A binder at this site had to cover exposed aliphatic side chains on β-strands while accommodating the glutamates and basic residues around them. The target was a winged helix-turn-helix domain-containing protein from Betaproteobacteria, and the binder was a nanobody. All structures and binding effects described here came from computation rather than measurement.

Target sequence: MQTIYTDTSNAAQRARLLDRLRTGPVSTFEARKNLEIMHPAGRIKELKDQGHKIEKLWVQEETETGVLHRIALYVLTGGEA

Starting nanobody, numbered sequentially rather than by an antibody scheme: EVQLVESGGGVVQPGGSLRLSCVASRIIRRLYVGAWYRQTPGNQRDWLATIFEDSKAIYADSVKGRFTVSRDNAKNTVYLQMNSLRPEDTALYYCRDELRGYWGQGTLVTVSS

Folding the sequences together gives this model.
């Protein structure tokens, strides 16, 4: 017998992400780890399609193995902060 | 394990200034994106400012013009200069690794006569 399933849909993920964006910038790492959003860029695109003004900023970092990679940092703009 | 250590908090009169520091421990390779938040009892932490590796910064409207964030990459340190302090600025101030989500322990700022 399964427990109560809640809709873990993109709508629920967007709600979590938007709530977090209202309290400050959020990185792809935070979205995956703390908000349980596997594909944050997709949720951001959907939020922008809904009219939210979100800016993406690229941050480049060097990993422990010396590999350069880019991480997105998302910032809610144009709303009441 | 990553550690961020804030310092510089204290008691100051209205209209005064304080400079907070945040040193990332040597186990953090680099603090690519630093940020400052503050929290009063019973409330969630409020974002104040974010500073990028190239020293560009963004600010919350509530502190724009009064607070300035800066960094010294050689020391792996981020600063928050707070001017024209008001009683409502009284809070626990946190440094954050904005990219990775690590928090410091906080430093208390009290603005009162």
């Amino acid at each position: 017998m399964q427990t109560i399933y809640t809709d873990t849909s993109n709508a629920a993920q967007r709600a979590r992400l938007l709530d977090r964006l209202r309290t400050g910038p959020v990185s792809t790492f935070e979205a995956r780890k703390n908000l349980e959003i596997m594909h944050p860029a997709g949720r951001i695109k959907e939020l922008k399609d809904q009219g939210h003004k979100i800016e993406k900023l690229w941050v480049q970092e060097e990993t422990e193995t010396g590999v350069l990679h880019r991480i997105a940092l998302y910032v809610l703009t144009g709303g009441e902060a | 394990e990553v550690q961020l250590v804030e310092s510089g908090g204290g008691v100051v009169q209205p209209g005064g200034s304080l400079r907070l520091s945040c040193v990332a421990s040597r186990i953090i390779r680099r603090l690519y994106v630093g940020a400052w938040y503050r929290q009063t009892p019973g409330n969630q932490r409020d974002w104040l400012a974010t500073i990028f590796e190239d020293s560009k910064a963004i600010y919350a409207d509530s502190v724009k013009g009064r607070f300035t964030v800066s960094r010294d990459n050689a020391k792996n340190t981020v600063y928050l200069q707070m001017n024209s302090l008001r009683p409502e600025d009284t809070a626990l101030y946190y440094c954050r690794d904005e990219l990775r989500g690590y928090w410091g322990q906080g430093t208390l700022v009290t603005v009162s006569s």

In the starting model, the binder's Val33, Phe52, Ile58 and Leu99 covered the target's strands, and framework Trp47 lay against target Gly24 and Pro25. Binder Arg96 and Arg100 formed salt bridges with target Glu30 and Glu61, respectively. Each variant was built from and compared with the reference, the best design up to that point.

The first variant combined Arg29Asp, Thr50Pro, Glu98Lys and Arg100Asp, and came out far behind in the prediction. Binder Arg29 had rested against target Glu64, so both new aspartates may have met repulsion from glutamates. No reliable binding geometry emerged to confirm this.

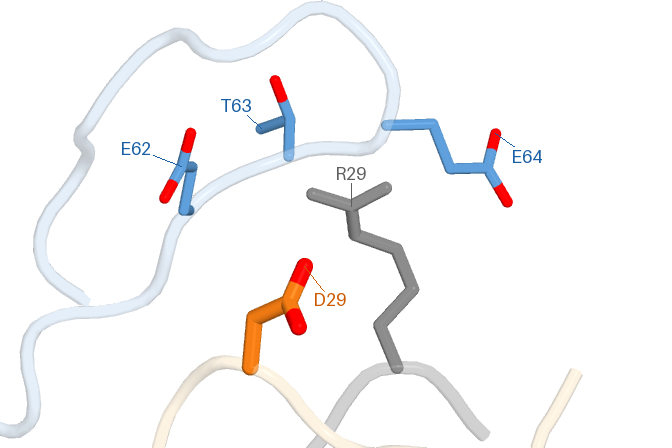
Arg29Asp is overlaid on the reference pose, with the old side chain gray, the new one orange, and target Glu62, Thr63 and Glu64 blue. The close-ups each come from a single predicted structure, whose polar contacts are dashed; the text counts only contacts that most of the models share.

Arg96Leu, Leu99Ile and Arg100Leu together were predicted to bind much worse. The nanobody could not be placed with confidence, plausibly because leucines could not replace the salt bridges to target Glu30 and Glu61.

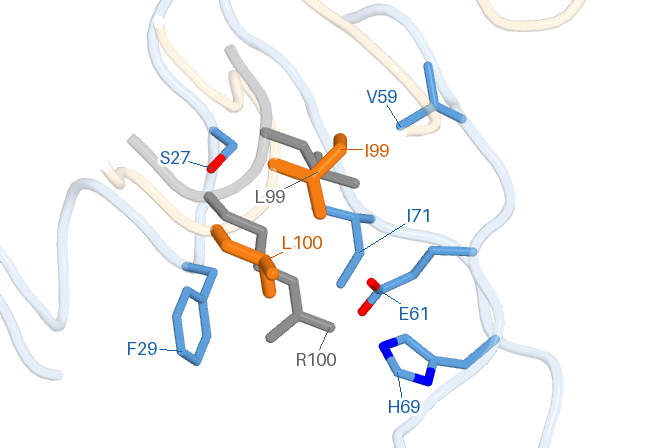
Leu99Ile and Arg100Leu are shown with target Ser27, Phe29, Val59, Glu61 and Ile71.

With Arg29Tyr, Tyr32Asn and Glu53Asp, the design was inferior by the score. Binder Tyr32 had lain along target Gln60 and Glu61 and hydrogen-bonded to the Glu62 backbone. Asparagine bonded instead to Glu61 and the Gln60 backbone, while binder Tyr29 and Asp53 found no lasting partner. The new hydrogen bonds apparently did not repay the lost packing.

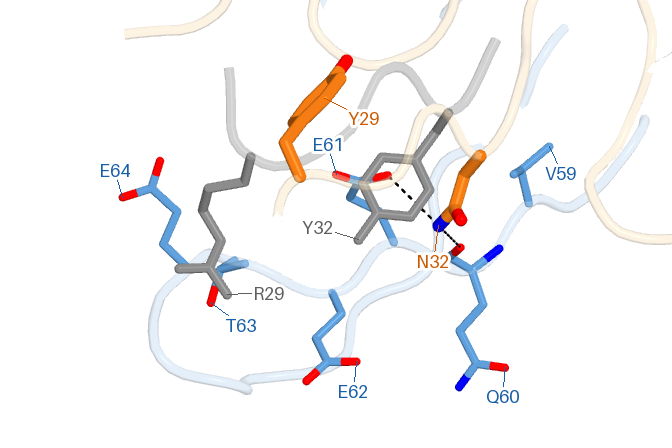
Tyr32Asn and Arg29Tyr appear beside target Val59 through Glu64.

Arg29Asn, Tyr32His and Arg100Trp were expected to reduce affinity sharply. The model settled on no dependable arrangement. Tryptophan might have suited target Phe29, which Arg100 had touched, but it offered no charge for Glu61.

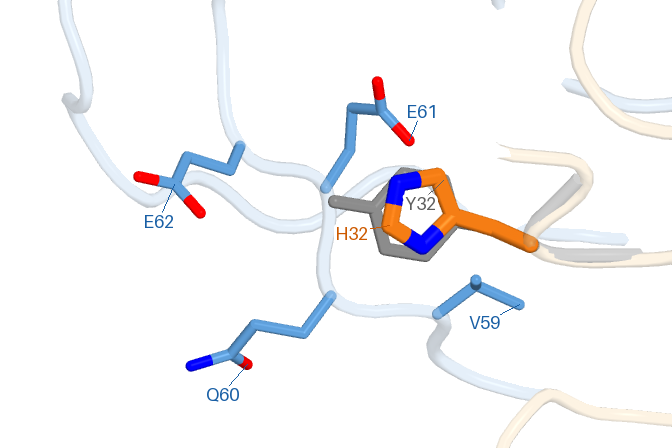
Tyr32His is drawn with target Val59 through Glu62.

A variant carrying Tyr32Phe, Ile58Asp and Arg100Asn was predicted to destabilize the complex greatly. Its placement was uncertain, but likely costs included a charge where binder Ile58 had covered target Val75, and the missing salt bridge to target Glu61.

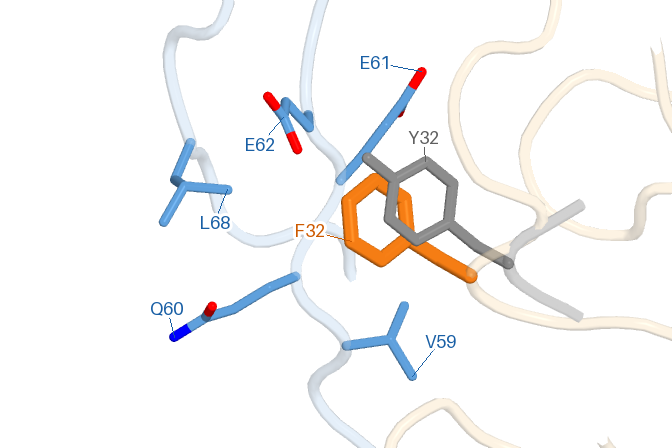
Tyr32Phe is shown near target Val59 through Glu62 and Leu68.

Phe52Tyr, Ile58Leu, Leu99Tyr and Arg100Tyr left the design far inferior by the score. Binder Leu99 had fitted against target Val59 and Ile71, where tyrosine may have been too bulky. Without a trustworthy structure, this could not be separated from the other changes.

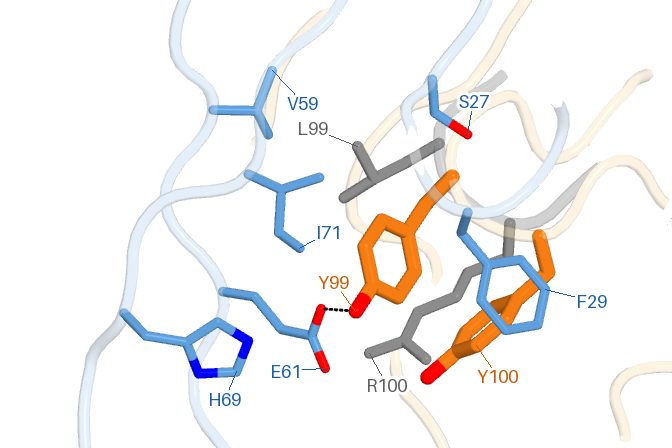
Leu99Tyr and Arg100Tyr appear with target Phe29, Val59, Glu61 and Ile71.

The combination of Tyr32Lys, Val33Ile, Ile58Phe and Leu99Phe fell far behind in the prediction. No convincing complex formed even though binder Arg100 remained. Enlarging the side chains that had met target Val59, Ile71 and Val75 may have crowded the interface.

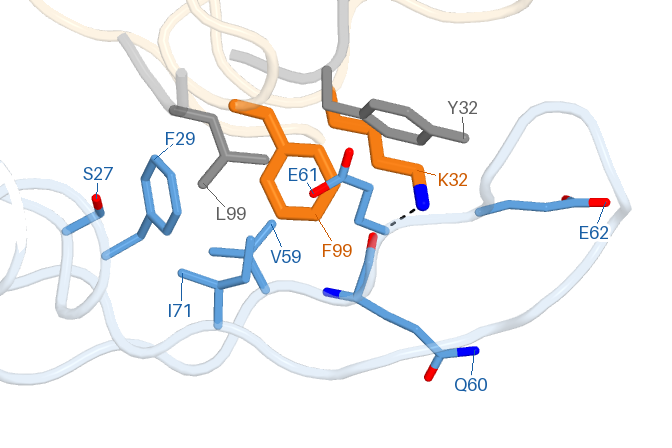
Leu99Phe and Tyr32Lys are drawn with target Val59 through Glu62 and Ile71.

Arg29Ser, Tyr32Arg, Phe52Tyr and Leu99Tyr were predicted to bind far worse. The new contacts could not be established, though removing the ring beside target Gln60 and adding one near Ile71 could both have hurt.

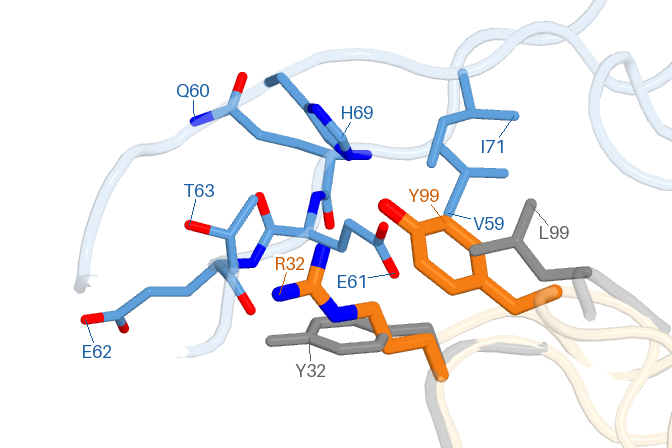
Leu99Tyr and Tyr32Arg are overlaid on the reference pose near target Val59 through Thr63 and Ile71.

Phe52Leu, Glu98Asp and Arg100Lys were expected to enhance affinity, and all three entered the reference. Binder Lys100 kept both the contact with target Phe29 and the Glu61 salt bridge, consistent with a need for a long, positive side chain. Binder Phe52 had spanned target Leu57, Val59 and Leu73, whereas leucine held only Leu57, now joined by binder Lys56. Binder Asp98 merely grazed target Pro25, which the glutamate had pressed against. These contacts did not clearly explain the gain.

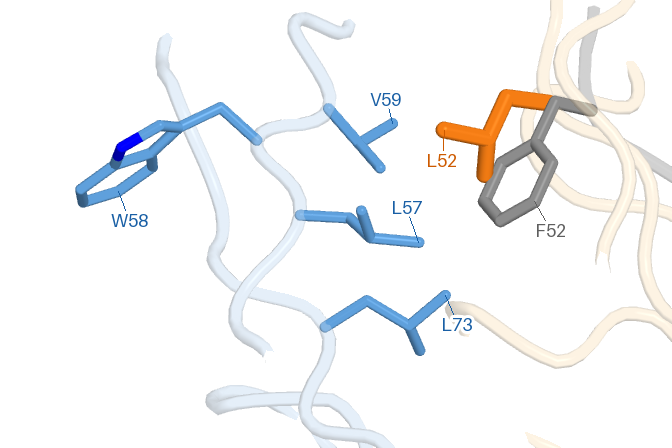
Phe52Leu is shown with target Leu57, Trp58, Val59 and Leu73.

Against this new reference, Arg29Pro, Tyr32Lys and Asp98Ile came out behind in the prediction. Isoleucine settled against target Pro25 and Leu73, but lysine replaced the tyrosine's contacts with only a hydrogen bond to the target's Gln60 backbone. The nanobody shifted and gained some packing elsewhere, while losing the links from its Ile58 to target Val75, its Arg96 to Glu30, and its Leu99 backbone to Ser27.

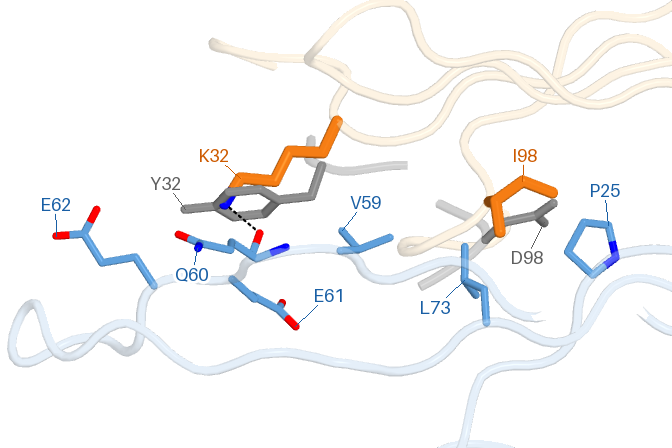
Tyr32Lys and Asp98Ile appear with target Pro25, Val59 through Glu62 and Leu73.

Arg29Met, Tyr32Phe and Leu52Ile were predicted to destabilize the complex. Phenylalanine made no persistent contact, suggesting that the tyrosine hydroxyl had helped hold the ring in place. Binder residue 52 moved from target Leu57 to Val59. Despite new packing elsewhere, the salt bridge to target Glu30, the Ser27 hydrogen bond and the Phe29 contact disappeared.

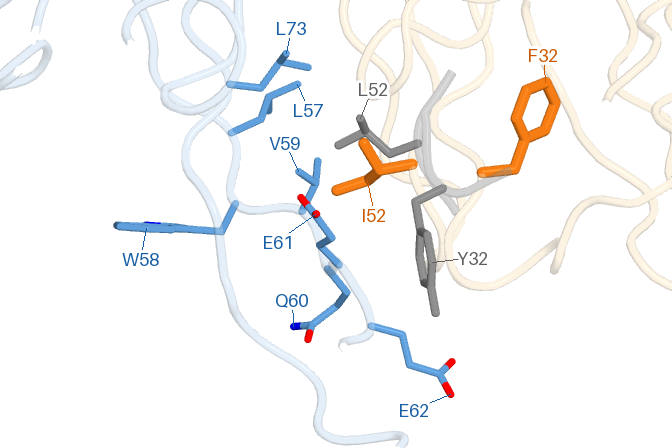
Leu52Ile and Tyr32Phe are drawn with target Leu57 through Glu62 and Leu73.

The variant with Ile28Leu, Tyr32His and Asp98Thr was inferior by the score. Histidine touched target Glu61 and bonded to the backbone of Gln60 instead of Glu62. Binder residue 28 stayed unengaged and residue 98 remained marginal. The cost may have been partly indirect, since binder Leu99 lost target Ser27 and Ile71, and binder Lys56 lost Leu57.

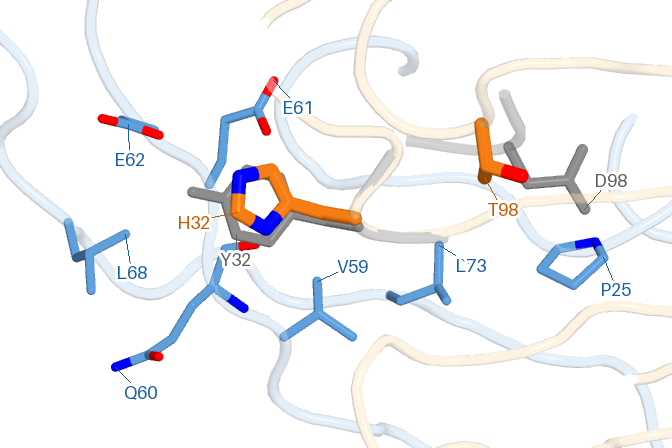
Tyr32His and Asp98Thr are shown with target Pro25, Val59 through Glu62 and Leu73.

Tyr32Ile, Ile58Leu and Leu99Val were expected to reduce affinity greatly. Binder Ile32 only brushed the target, and the shorter Val99 kept target Glu61 but no longer reached Val59, Ile71 or Ser27. Added contacts from binder Leu58 to target Leu57, and from binder Lys56 to target Glu55, apparently could not compensate.

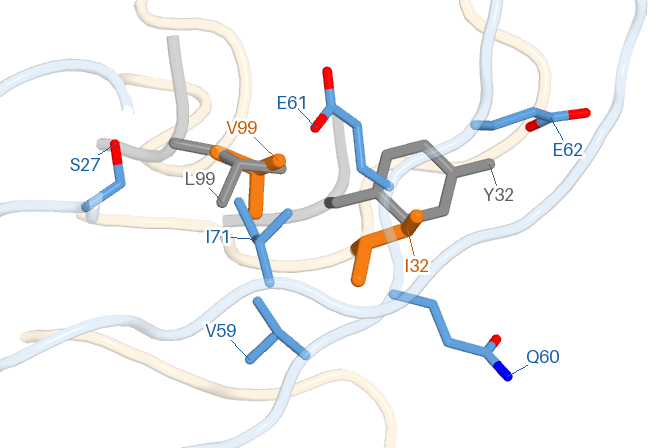
Leu99Val and Tyr32Ile appear with target Ser27, Val59 through Glu62 and Ile71.

With Ile28Tyr, Tyr32Leu, Asp98Ile and Leu99Tyr, the nanobody was predicted to bind much worse. Its position was unresolved. Leucine lacked a hydroxyl to offer the target's Glu62 backbone, and tyrosine may again have fitted poorly beside target Val59 and Ile71.

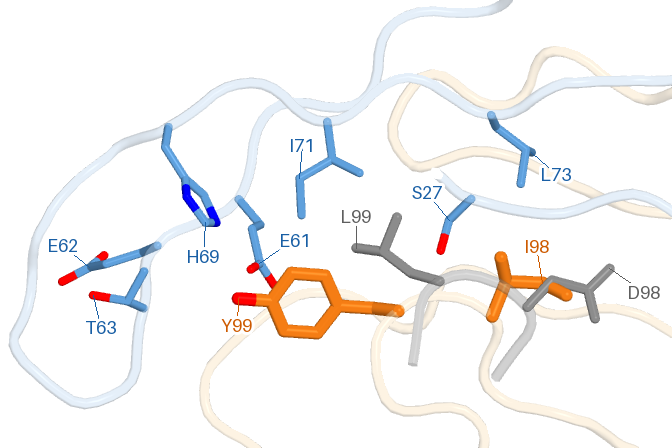
Leu99Tyr and Asp98Ile are overlaid on the reference pose near target Ser27, Glu61, Ile71 and Leu73.

Val33Ala, Leu99Ile and Gly101Glu came out about level in the prediction, leaving the reference unchanged. Where glycine had made no stable contact, binder Glu101 formed a salt bridge with target Lys33 and a hydrogen bond with Asn34, but also lay against the like-charged Glu30. Binder Ile99 retained target Val59 and Ile71 without the Ser27 bond, and binder Ala33 gave up Val59. Gains and losses seemed to cancel.

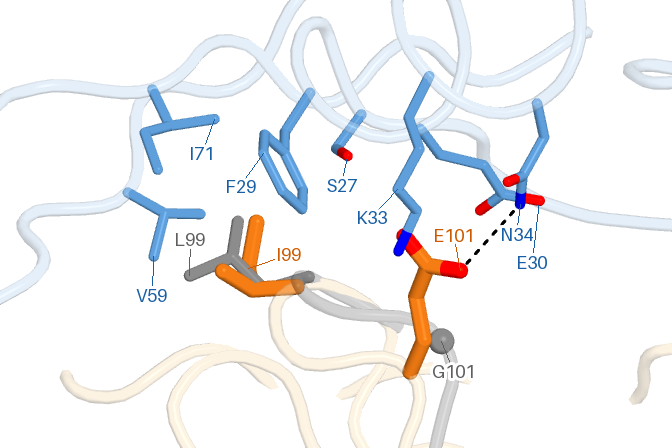
Leu99Ile and Gly101Glu are drawn with target Glu30, Lys33, Asn34, Val59 and Ile71.

Arg29Lys, Val33Ala, Thr50Val and Gly101Glu were predicted to stabilize the complex and were carried forward. Binder Val50 made nonpolar contact with target Pro25, which threonine had only skimmed, and binder Glu101 again paired with target Lys33 beside Glu30. Binder Lys29 had no steady partner, but neighbouring Arg30 gained a salt bridge to target Glu62. As binder Ala33 withdrew from target Val59, binder Tyr32 reached it, while the links to target Ser27 and Phe29 were lost. Because the preceding variant shared Val33Ala and Gly101Glu, the advantage probably involved Thr50Val, Arg29Lys or keeping Leu99.

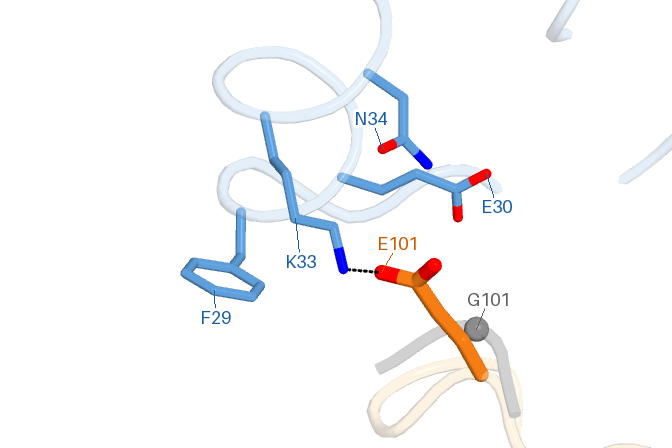
Gly101Glu is shown with target Phe29, Glu30, Lys33 and Asn34.

This variant was the best overall, carrying Arg29Lys, Val33Ala, Thr50Val, Phe52Leu, Glu98Asp, Arg100Lys and Gly101Glu. It came out far ahead of the start in the prediction, with moderate confidence in its modelled interface.

Final sequence: EVQLVESGGGVVQPGGSLRLSCVASRIIKRLYAGAWYRQTPGNQRDWLAVILEDSKAIYADSVKGRFTVSRDNAKNTVYLQMNSLRPEDTALYYCRDDLKEYWGQGTLVTVSS

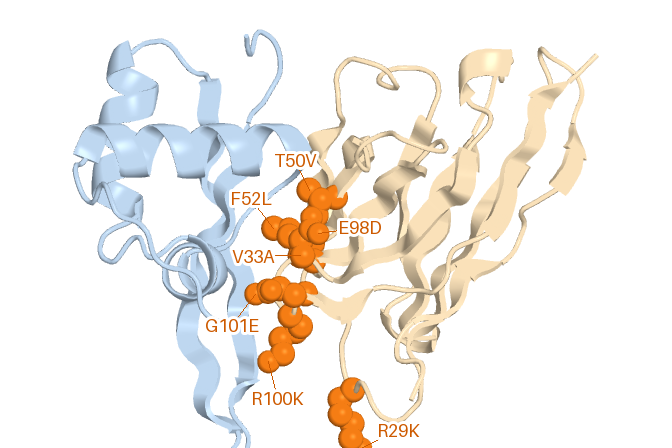
The final complex is shown with the target pale blue, the binder pale orange, and side chains that differ from the start as orange spheres.

The predictions favored a nonpolar centre of modest bulk, although swaps always came in groups and no single effect was isolated. Binder Trp47 and Val50 covered target Pro25, while binder Leu52 and Ile58 covered target Leu57, with Ile58 also reaching Val75. Binder position 99 appeared to need leucine or isoleucine for target Val59 and Ile71. At binder position 32, tyrosine supplied both packing and a hydrogen bond to the target's Glu62 backbone, and every variant replacing it fell behind.

Around that centre, the predictions favored complementary charges: binder Arg30, Lys56, Arg96 and Lys100 opposite target Glu62, Glu55, Glu30 and Glu61, respectively, and binder Glu101 opposite target Lys33. On the binder, they argued against replacing Tyr32 or Ile58, putting valine or an aromatic ring at position 99, and removing the positive charge at position 100.